Reading the interface of a minibinder against a DUF5655 domain-containing protein

The surface this binder covers has two parts: a helical face mixing arginines with nonpolar side chains, and neighbouring strands and loops rich in threonines and aromatic rings. The target is a DUF5655 domain-containing protein, and the binder has 90 residues.

Target sequence: MNLQASGAADCVEARWQRLPTTWRLMHERGGSPVLSRGVLALIEAASAEPSLRRLYPFTTRFTLWFSARTSHPFEVVAPAVEPLPGGRFQVLSPTRKRVIGEADTARAAVALVVAGLAQAPYSDPDSDPDADSDPDA

Starting binder: MKTLLEILKENLDELFEYAKKEGLDGPLVILRDKKTGYPIPAWVYLKDGKIYIEVEDIYYFSDYKIDIENNKIIFSDGEVIDVEVYIRVL

Predicted starting complex, target first:
Amino acid sequence: MNLQASGAADCVEARWQRLPTTWRLMHERGGSPVLSRGVLALIEAASAEPSLRRLYPFTTRFTLWFSARTSHPFEVVAPAVEPLPGGRFQVLSPTRKRVIGEADTARAAVALVVAGLAQAPYSDPDSDPDADSDPDA
Amino acid sequence: MKTLLEILKENLDELFEYAKKEGLDGPLVILRDKKTGYPIPAWVYLKDGKIYIEVEDIYYFSDYKIDIENNKIIFSDGEVIDVEVYIRVL
Repeated sequence: MNLQASGAADCVEARWQRLPTTWRLMHERGGSPVLSRGVLALIEAASAEPSLRRLYPFTTRFTLWFSARTSHPFEVVAPAVEPLPGGRFQVLSPTRKRVIGEADTARAAVALVVAGLAQAPYSDPDSDPDADSDPDA
Repeated sequence: MKTLLEILKENLDELFEYAKKEGLDGPLVILRDKKTGYPIPAWVYLKDGKIYIEVEDIYYFSDYKIDIENNKIIFSDGEVIDVEVYIRVL
């Protein structure tokens, strides 16, 4: 019955256990197999990075995000990453206003995410409108 | 046309039995945005005899509610999408 773990740390760990299952089924049955396989590869690569593993992963439209919070409003604190139709990967700033880079593999793309996380706490005055409206939720 | 609630109720025992066999915390279904055809993965769970749905990959960054009686996902920014069950976990 219980879909979610109790406690914040348990919730994050349960999320990392559940999200690959979601995307495996999306790849197998969801109708967008190339993009779904890409998302699964990103989740698997990111799950191996300690700095990302303690964050709450979530996806929007095939883009993988990392939040300091486990529920809405999410607090995005790392670059986002997504598969491209051609099999490469794109890394975006936490505000989605810039492409930080591209990579040939999920592992390389995740390395760019980790590098972006390590540079400074996320705080951008020209942030995503959703970030400005988070108190509205 | 059947509602999400009706479909889930009709298949509830099968969905939870399959999830249990697969070692899952609960059933996973794939909903479909009726306008665009895009798949939306969603977990189904029960609390106090009531059915709840949590979507995993949605079009919007906004918070949302699911109206399983009217087959809609309603976002906090006012956007609404019509959905249907596309794939159940086997």

Every structure and outcome here comes from computation, with no assay behind it. Each mutant is compared with the template, the best design so far, and its replacements are carried forward only if it does better. Replacements are always in the binder, and target residues are marked as such.

Is Ile30Leu + Phe61Leu worth making?

Result: Not for binding; little change is expected. Strand position 30 trades target Met26 for target Arg29. Loop residue Phe61 lies against target Phe58, Thr60, Trp65 and Val76, whereas Leu61 only grazes target His72. The contacts do not explain why that loss costs so little.

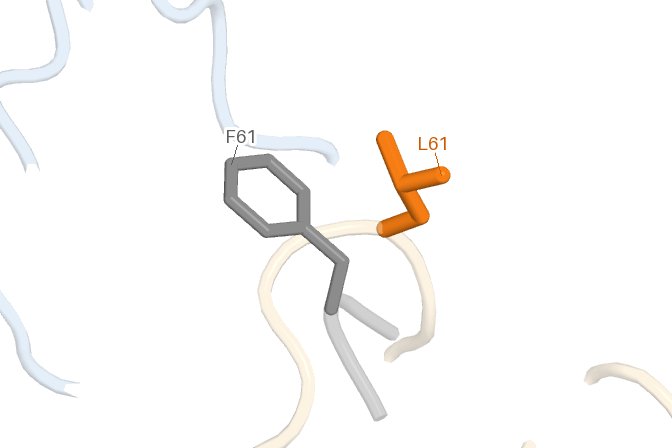
Phe61Leu, with the old binder overlaid on the new pose and no target residue near enough to draw; close-ups show old side chains gray, new ones orange and target residues blue. In every panel, a dashed line is a polar contact in that particular model; some don't hold up in repeat predictions, and the text doesn't count them.

What happens to affinity with Asp25Lys + Ile58Pro?

Result: Predicted affinity falls sharply, and no reliable complex emerges. In the template's loops, Asp25 has no lasting partner and Ile58 brushes target residues 59 to 61. Reversing a charge near an arginine-rich surface could hurt, as could stiffening the loop with proline.

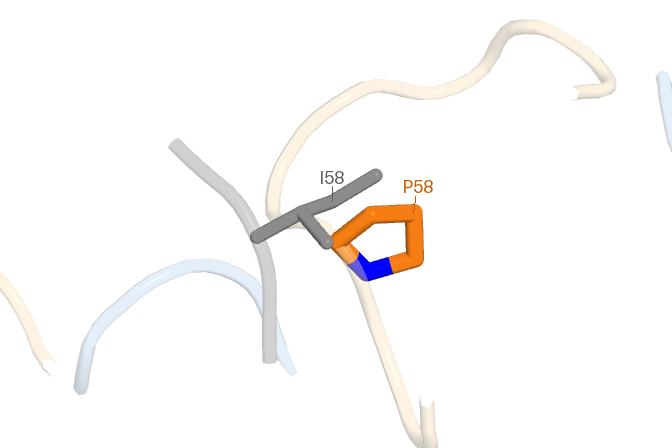
Ile58Pro, with no target residue near enough to draw.

If we can only afford improvements, does Asp25Glu + Asp63Leu qualify?

Result: It doesn't; predicted binding goes down. Glu25 reaches target Leu3, and Leu63 rests on target His72 as the loop's aspartate did. Binder Glu54, however, loses its salt bridge to target Arg18, which may outweigh the new contact.

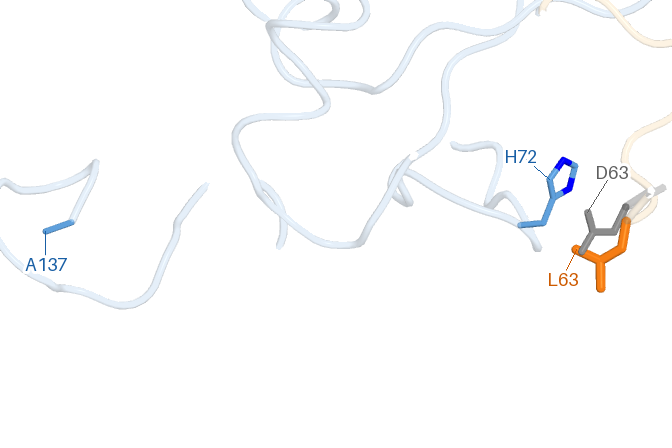
Asp63Leu with target His72 and Ala137.

Can Asp25Asn + Glu56Leu be regarded as beneficial?

Result: No, it is predicted to be severely detrimental, leaving no dependable pose. Strand residue Glu56 forms salt bridges with target Arg15 and Arg18, which leucine cannot do. That is a likely cause, although Asp25Asn removes a negative charge too.

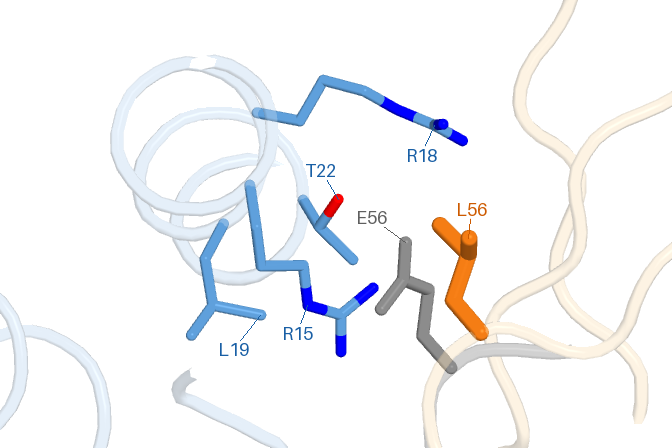
Glu56Leu with target Arg15, Arg18, Leu19 and Thr22.

Imagine the template with Pro39Thr + Asp57Glu. How would its affinity compare?

Result: It is predicted to be far lower, with the binder's placement uncertain. Strand residue Pro39 sits on target Met26. Loop residue Asp57 hydrogen-bonds to target Thr59 and the backbone of target Thr60, Arg61 and Phe62, a network that a longer side chain may fit poorly.

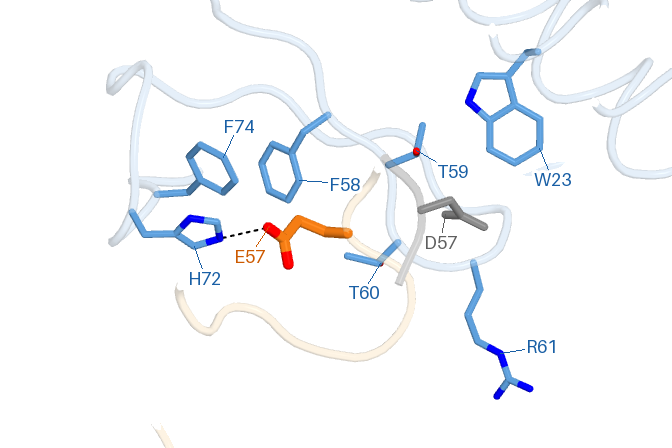
Asp57Glu with target Trp23, Thr59, Thr60 and Arg61 among the residues drawn.

Would Ile58Gln + Ser62Phe be worthwhile?

Result: Probably not; binding is predicted to fall. Both loop positions go from glancing contact to backbone hydrogen bonds, Gln58 with target Thr59 and Phe62 with target His72. Binder Asp57 gains a salt bridge to target Arg15 but loses its bonds to the backbone of target Thr60 and Arg61, apparently a poor exchange.

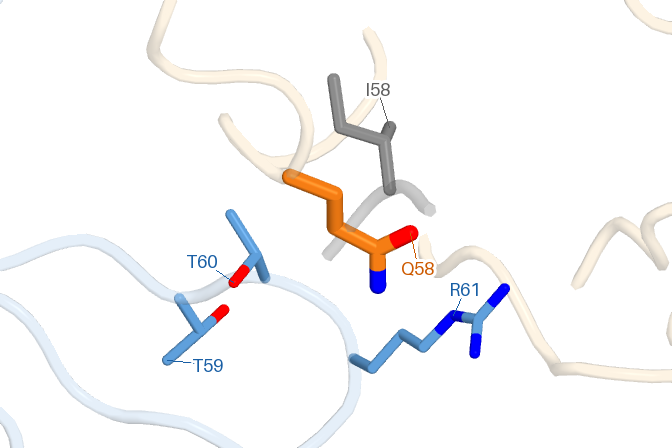
Ile58Gln with target Thr59, Thr60 and Arg61.

How does affinity respond to Pro41Leu + Leu46Tyr?

Result: Computed affinity drops steeply, and the complex cannot be placed with confidence. Pro41 nestles against Thr22 and Met26 on the target helix, while Leu46, on the same strand, has no steady partner. Extra bulk could crowd the helix at 41 or disturb the binder's fold at 46.

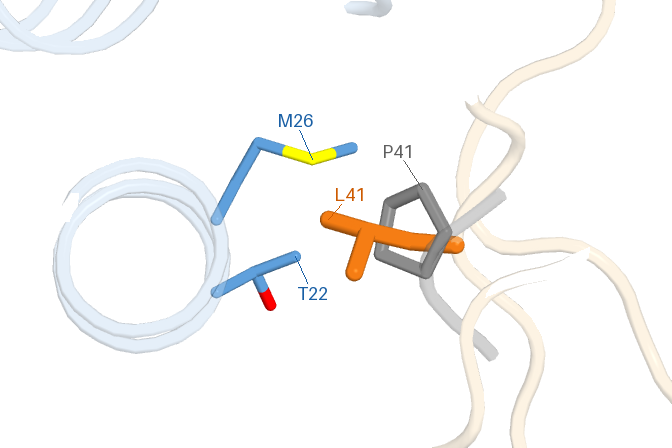
Pro41Leu with target Thr22 and Met26.

On a budget reserved for better binders, does Tyr38Asp + Phe61Pro make the cut?

Result: No; predicted binding collapses, along with any trustworthy pose. Two rings disappear together: strand residue Tyr38, which lies against target Arg61, and Phe61, which covers the patch around target Trp65. Neither new residue offers a comparable flat surface.

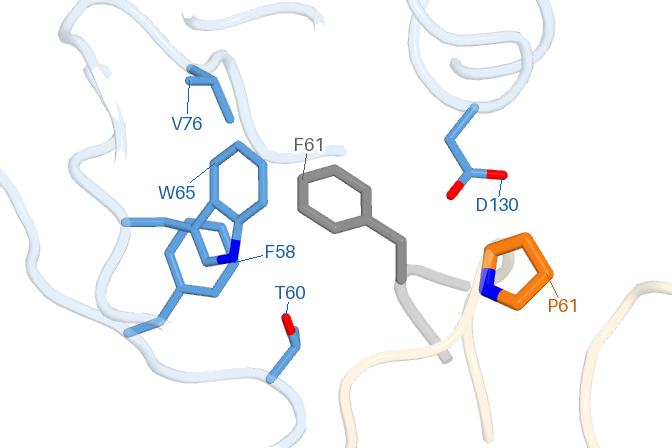
Phe61Pro, overlaid on the earlier design's pose, with target Phe58, Thr60, Trp65 and Val76.

Does Pro41Tyr + Tyr45Ile benefit engagement of the target?

Result: No, it is modelled as highly detrimental, with no settled pose. Strand residue Tyr45 has no regular target contact to lose. A second large residue at 41 suggests limited room beside target Thr22 and Met26, though neither is tested alone.

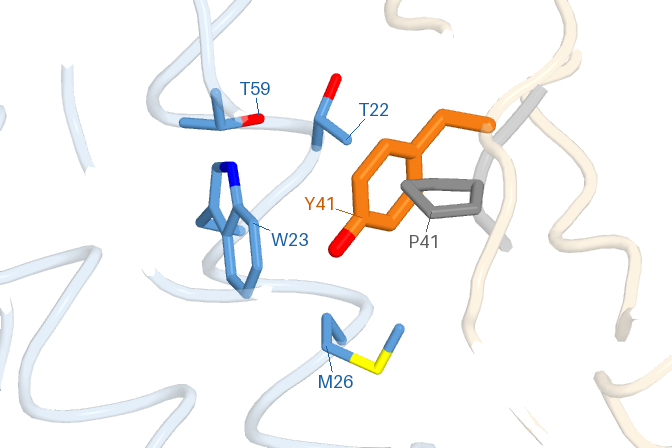
Pro41Tyr with target Thr22, Trp23, Met26 and Thr59.

Suppose only Leu24Gly is introduced. How does affinity compare?

Result: Expected affinity is far lower, and no convincing complex forms. Leu24 merely skims target Thr21, so its contacts do not explain this. Perhaps the leucine supports a loop or fold that flexible glycine cannot maintain.

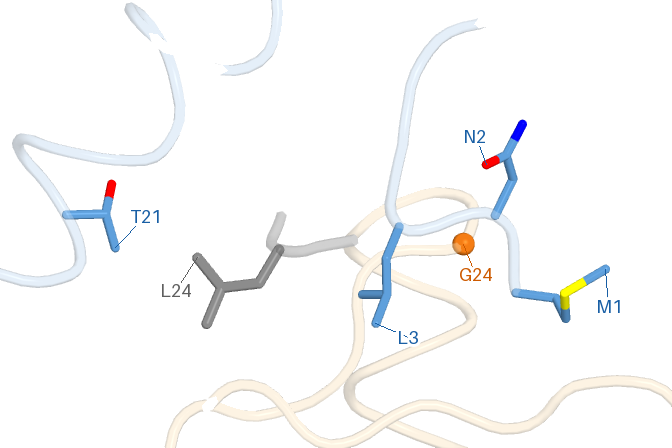
Leu24Gly, overlaid on the earlier design's pose, with target Leu3 and Thr21.

Is Leu46Ile + Phe61Tyr worth a try?

Result: Probably not; weaker binding is predicted. Position 46 stays clear of the target. Tyr61 leaves the aromatic patch and grazes target His72 and Pro73, while binder Tyr60 moves onto target Phe58, Trp65 and Phe74. This shift may be costly, since binder Asp57 loses its bond to target Thr59 and binder Glu56 its bridge to target Arg18.

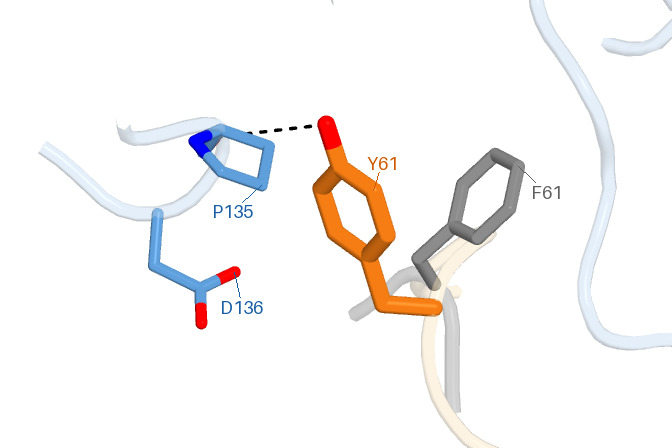
Phe61Tyr, with the old binder overlaid on the new pose, and target Pro135 and Asp136.

What does Phe61Pro alone do to affinity?

Result: Predicted affinity falls. Proline abandons the aromatic patch and just reaches target His72. Binder Asp57 also loses bonds to target Thr59 and Thr60, suggesting a distorted loop. The milder loss implies that Tyr38Asp contributed to the earlier collapse.

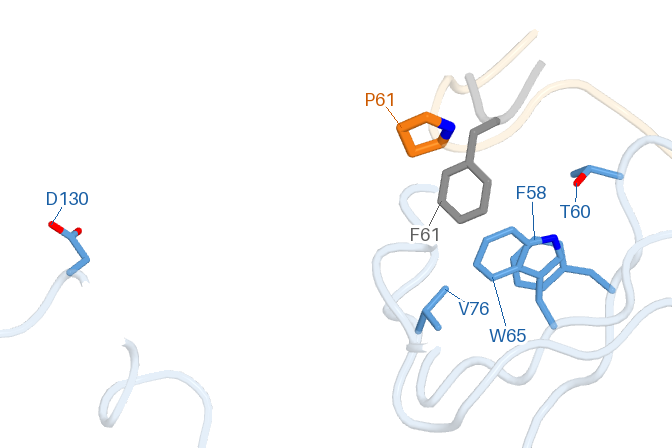
Phe61Pro with target Phe58, Thr60, Trp65 and Val76.

If only gains are funded, does Leu46Ile + Leu90Arg qualify?

Result: It doesn't; computed binding declines. Ile46 again makes no steady contact. At the chain's end, a leucine that brushes target Arg29 becomes an arginine that may repel it. Binder Glu54 also loses target Arg18, and either replacement could be responsible.

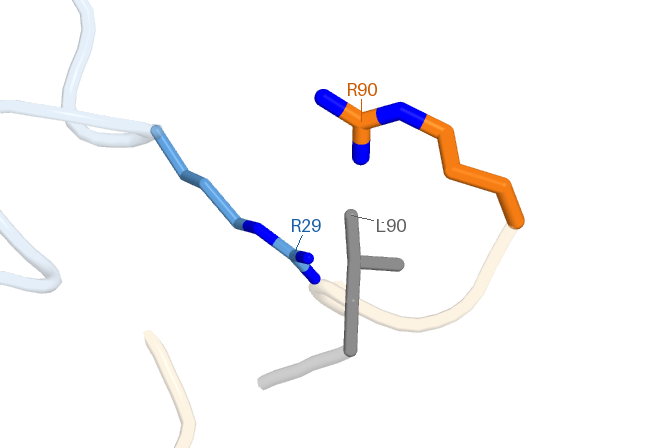
Leu90Arg, with the old binder overlaid on the new pose, and target Arg29.

Is Phe61Leu beneficial by itself?

Result: No, it is predicted to be inconsequential. This time leucine keeps target Phe58 and Trp65 and adds a backbone hydrogen bond to target His72. Binder Ile58 settles onto target Phe58 and Thr60, perhaps helping to offset the smaller side chain and two polar contacts lost elsewhere.

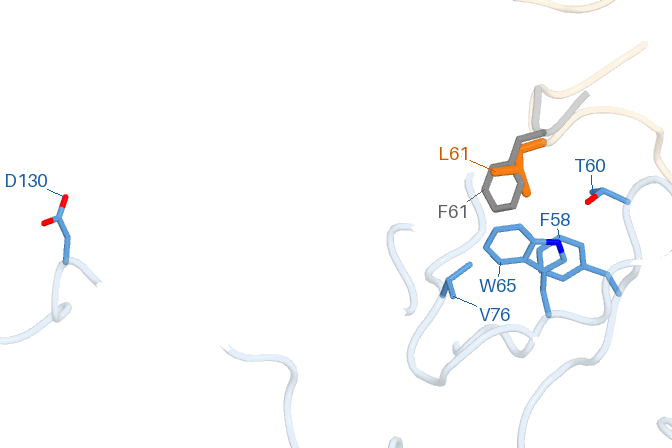
Phe61Leu with target Phe58, Thr60, Trp65 and Val76.

Picture the template with Leu46Val + Asp57Glu. Where does its affinity stand?

Result: It is predicted to be lower. Val46, like leucine, stays off the target. Glu57 keeps the bond to target Thr59 but none of the three to the target backbone. The charge is unchanged, so side-chain length seems to matter, although Leu46Val may share the blame.

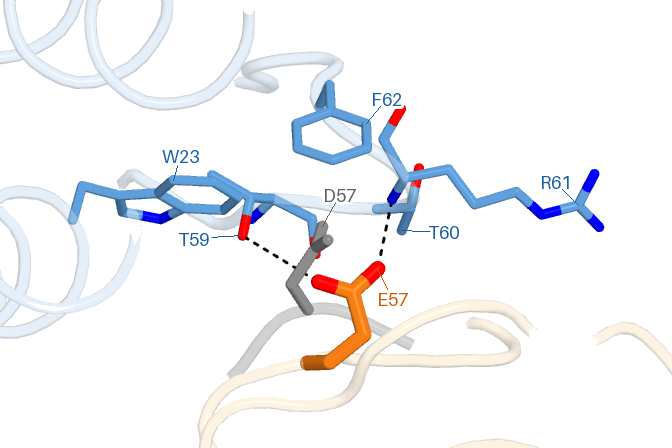
Asp57Glu with target Trp23, Thr59, Thr60, Arg61 and Phe62.

Is Ile30Leu + Ile58Leu worth making?

Result: Probably, yes; a gain in binding is predicted, and this becomes the template. Position 30 moves from target Met26 to target Leu25 and Arg29, and binder Leu28 gains target Thr21. Leu58 brushes target residues 59 to 61 as isoleucine did. A better seat on the helix is plausible, but Ile30Leu brought no gain alongside Phe61Leu, so neither replacement earns sole credit.

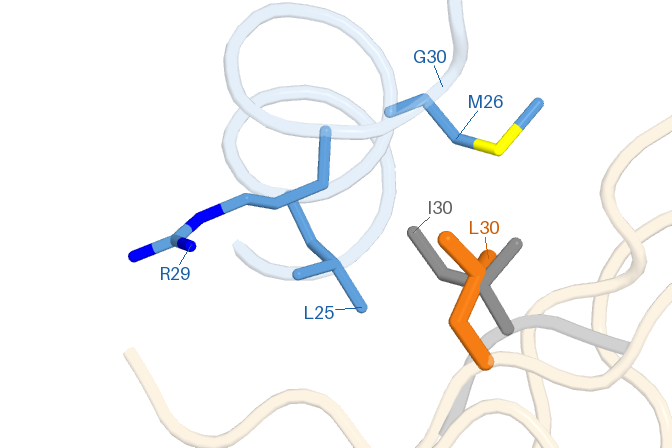
Ile30Leu with target Leu25, Met26, Arg29 and Gly30.

What happens when Phe61Tyr enters this template?

Result: Predicted affinity rises, and the replacement is kept. Tyrosine retains phenylalanine's packing and its backbone bond to target His72, and adds target Phe74. The slightly longer side chain seems to cover the patch more fully. Its earlier loss came with Leu46Ile on a different template, so context apparently matters.

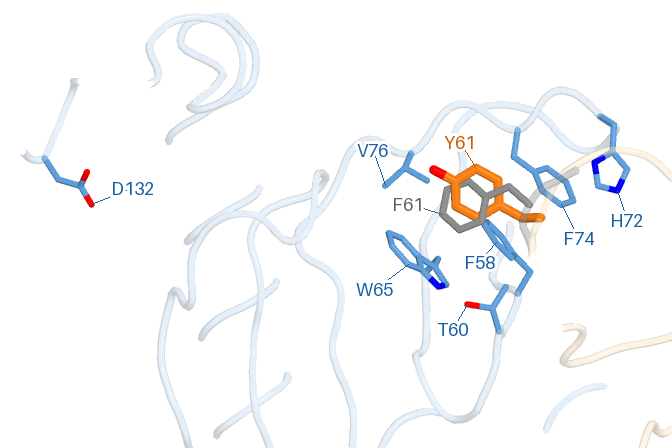
Phe61Tyr with target Phe58, Thr60, Trp65, His72, Phe74 and Val76.

With money only for improvements, does Asp25Glu + Val29Ile qualify?

Result: It qualifies; predicted binding goes up, and both are kept. Asp25 only grazes target Arg18 in this template, whereas the longer Glu25 forms a salt bridge with it. Strand position 29 skims target Leu25 before and after. The bridge is a plausible cause, but it is not isolated, and Glu25 did not help when paired with Asp63Leu.

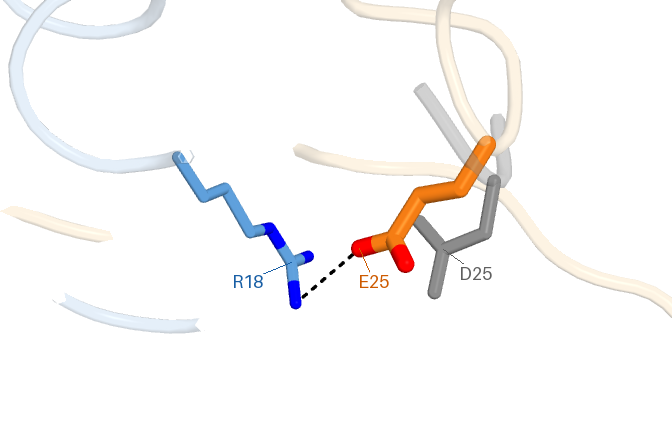
Asp25Glu with target Arg18.

The best design overall carries Asp25Glu + Val29Ile + Ile30Leu + Ile58Leu + Phe61Tyr. Its modelled interface is confident, and it is predicted to bind far better than the starting binder.

Final binder: MKTLLEILKENLDELFEYAKKEGLEGPLILLRDKKTGYPIPAWVYLKDGKIYIEVEDLYYYSDYKIDIENNKIIFSDGEVIDVEVYIRVL

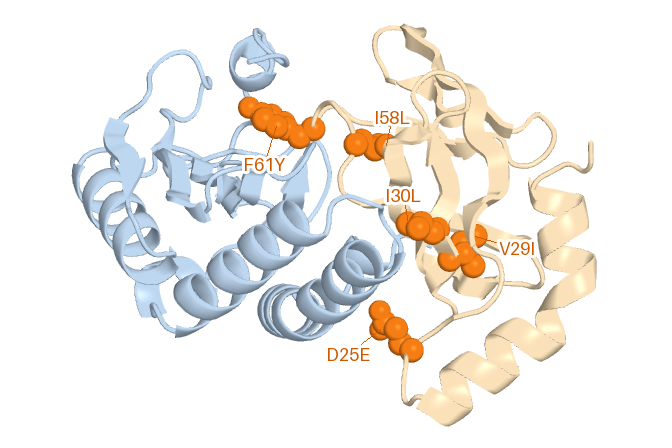
The final complex, target pale blue and binder pale orange, with side chains that differ from the start as orange spheres.

So what does this target want? The predictions favor acidic side chains facing its Arg15 and Arg18, supplied by binder Glu25, Glu54 and Glu56. Along the same helix, they favor nonpolar packing from binder Leu28, Leu30, Pro39, Pro41 and Trp43. They favor a short aspartate at binder position 57 to hydrogen-bond with target residues 59 to 62, with binder Tyr38 and Tyr59 against target Arg61. The patch around target Phe58, Trp65 and Phe74 is best served by tyrosine at binder position 61 in the final setting, while leucine is tolerated in the starting one.

The predictions argue against glycine at binder position 24 and proline at 61. With less certainty, because these come in pairs, they also disfavor bulk at 41, glutamate at 57, losing the ring at 38 or the charge at 56, and adding positive charge at 25 or 90, near the target's arginines.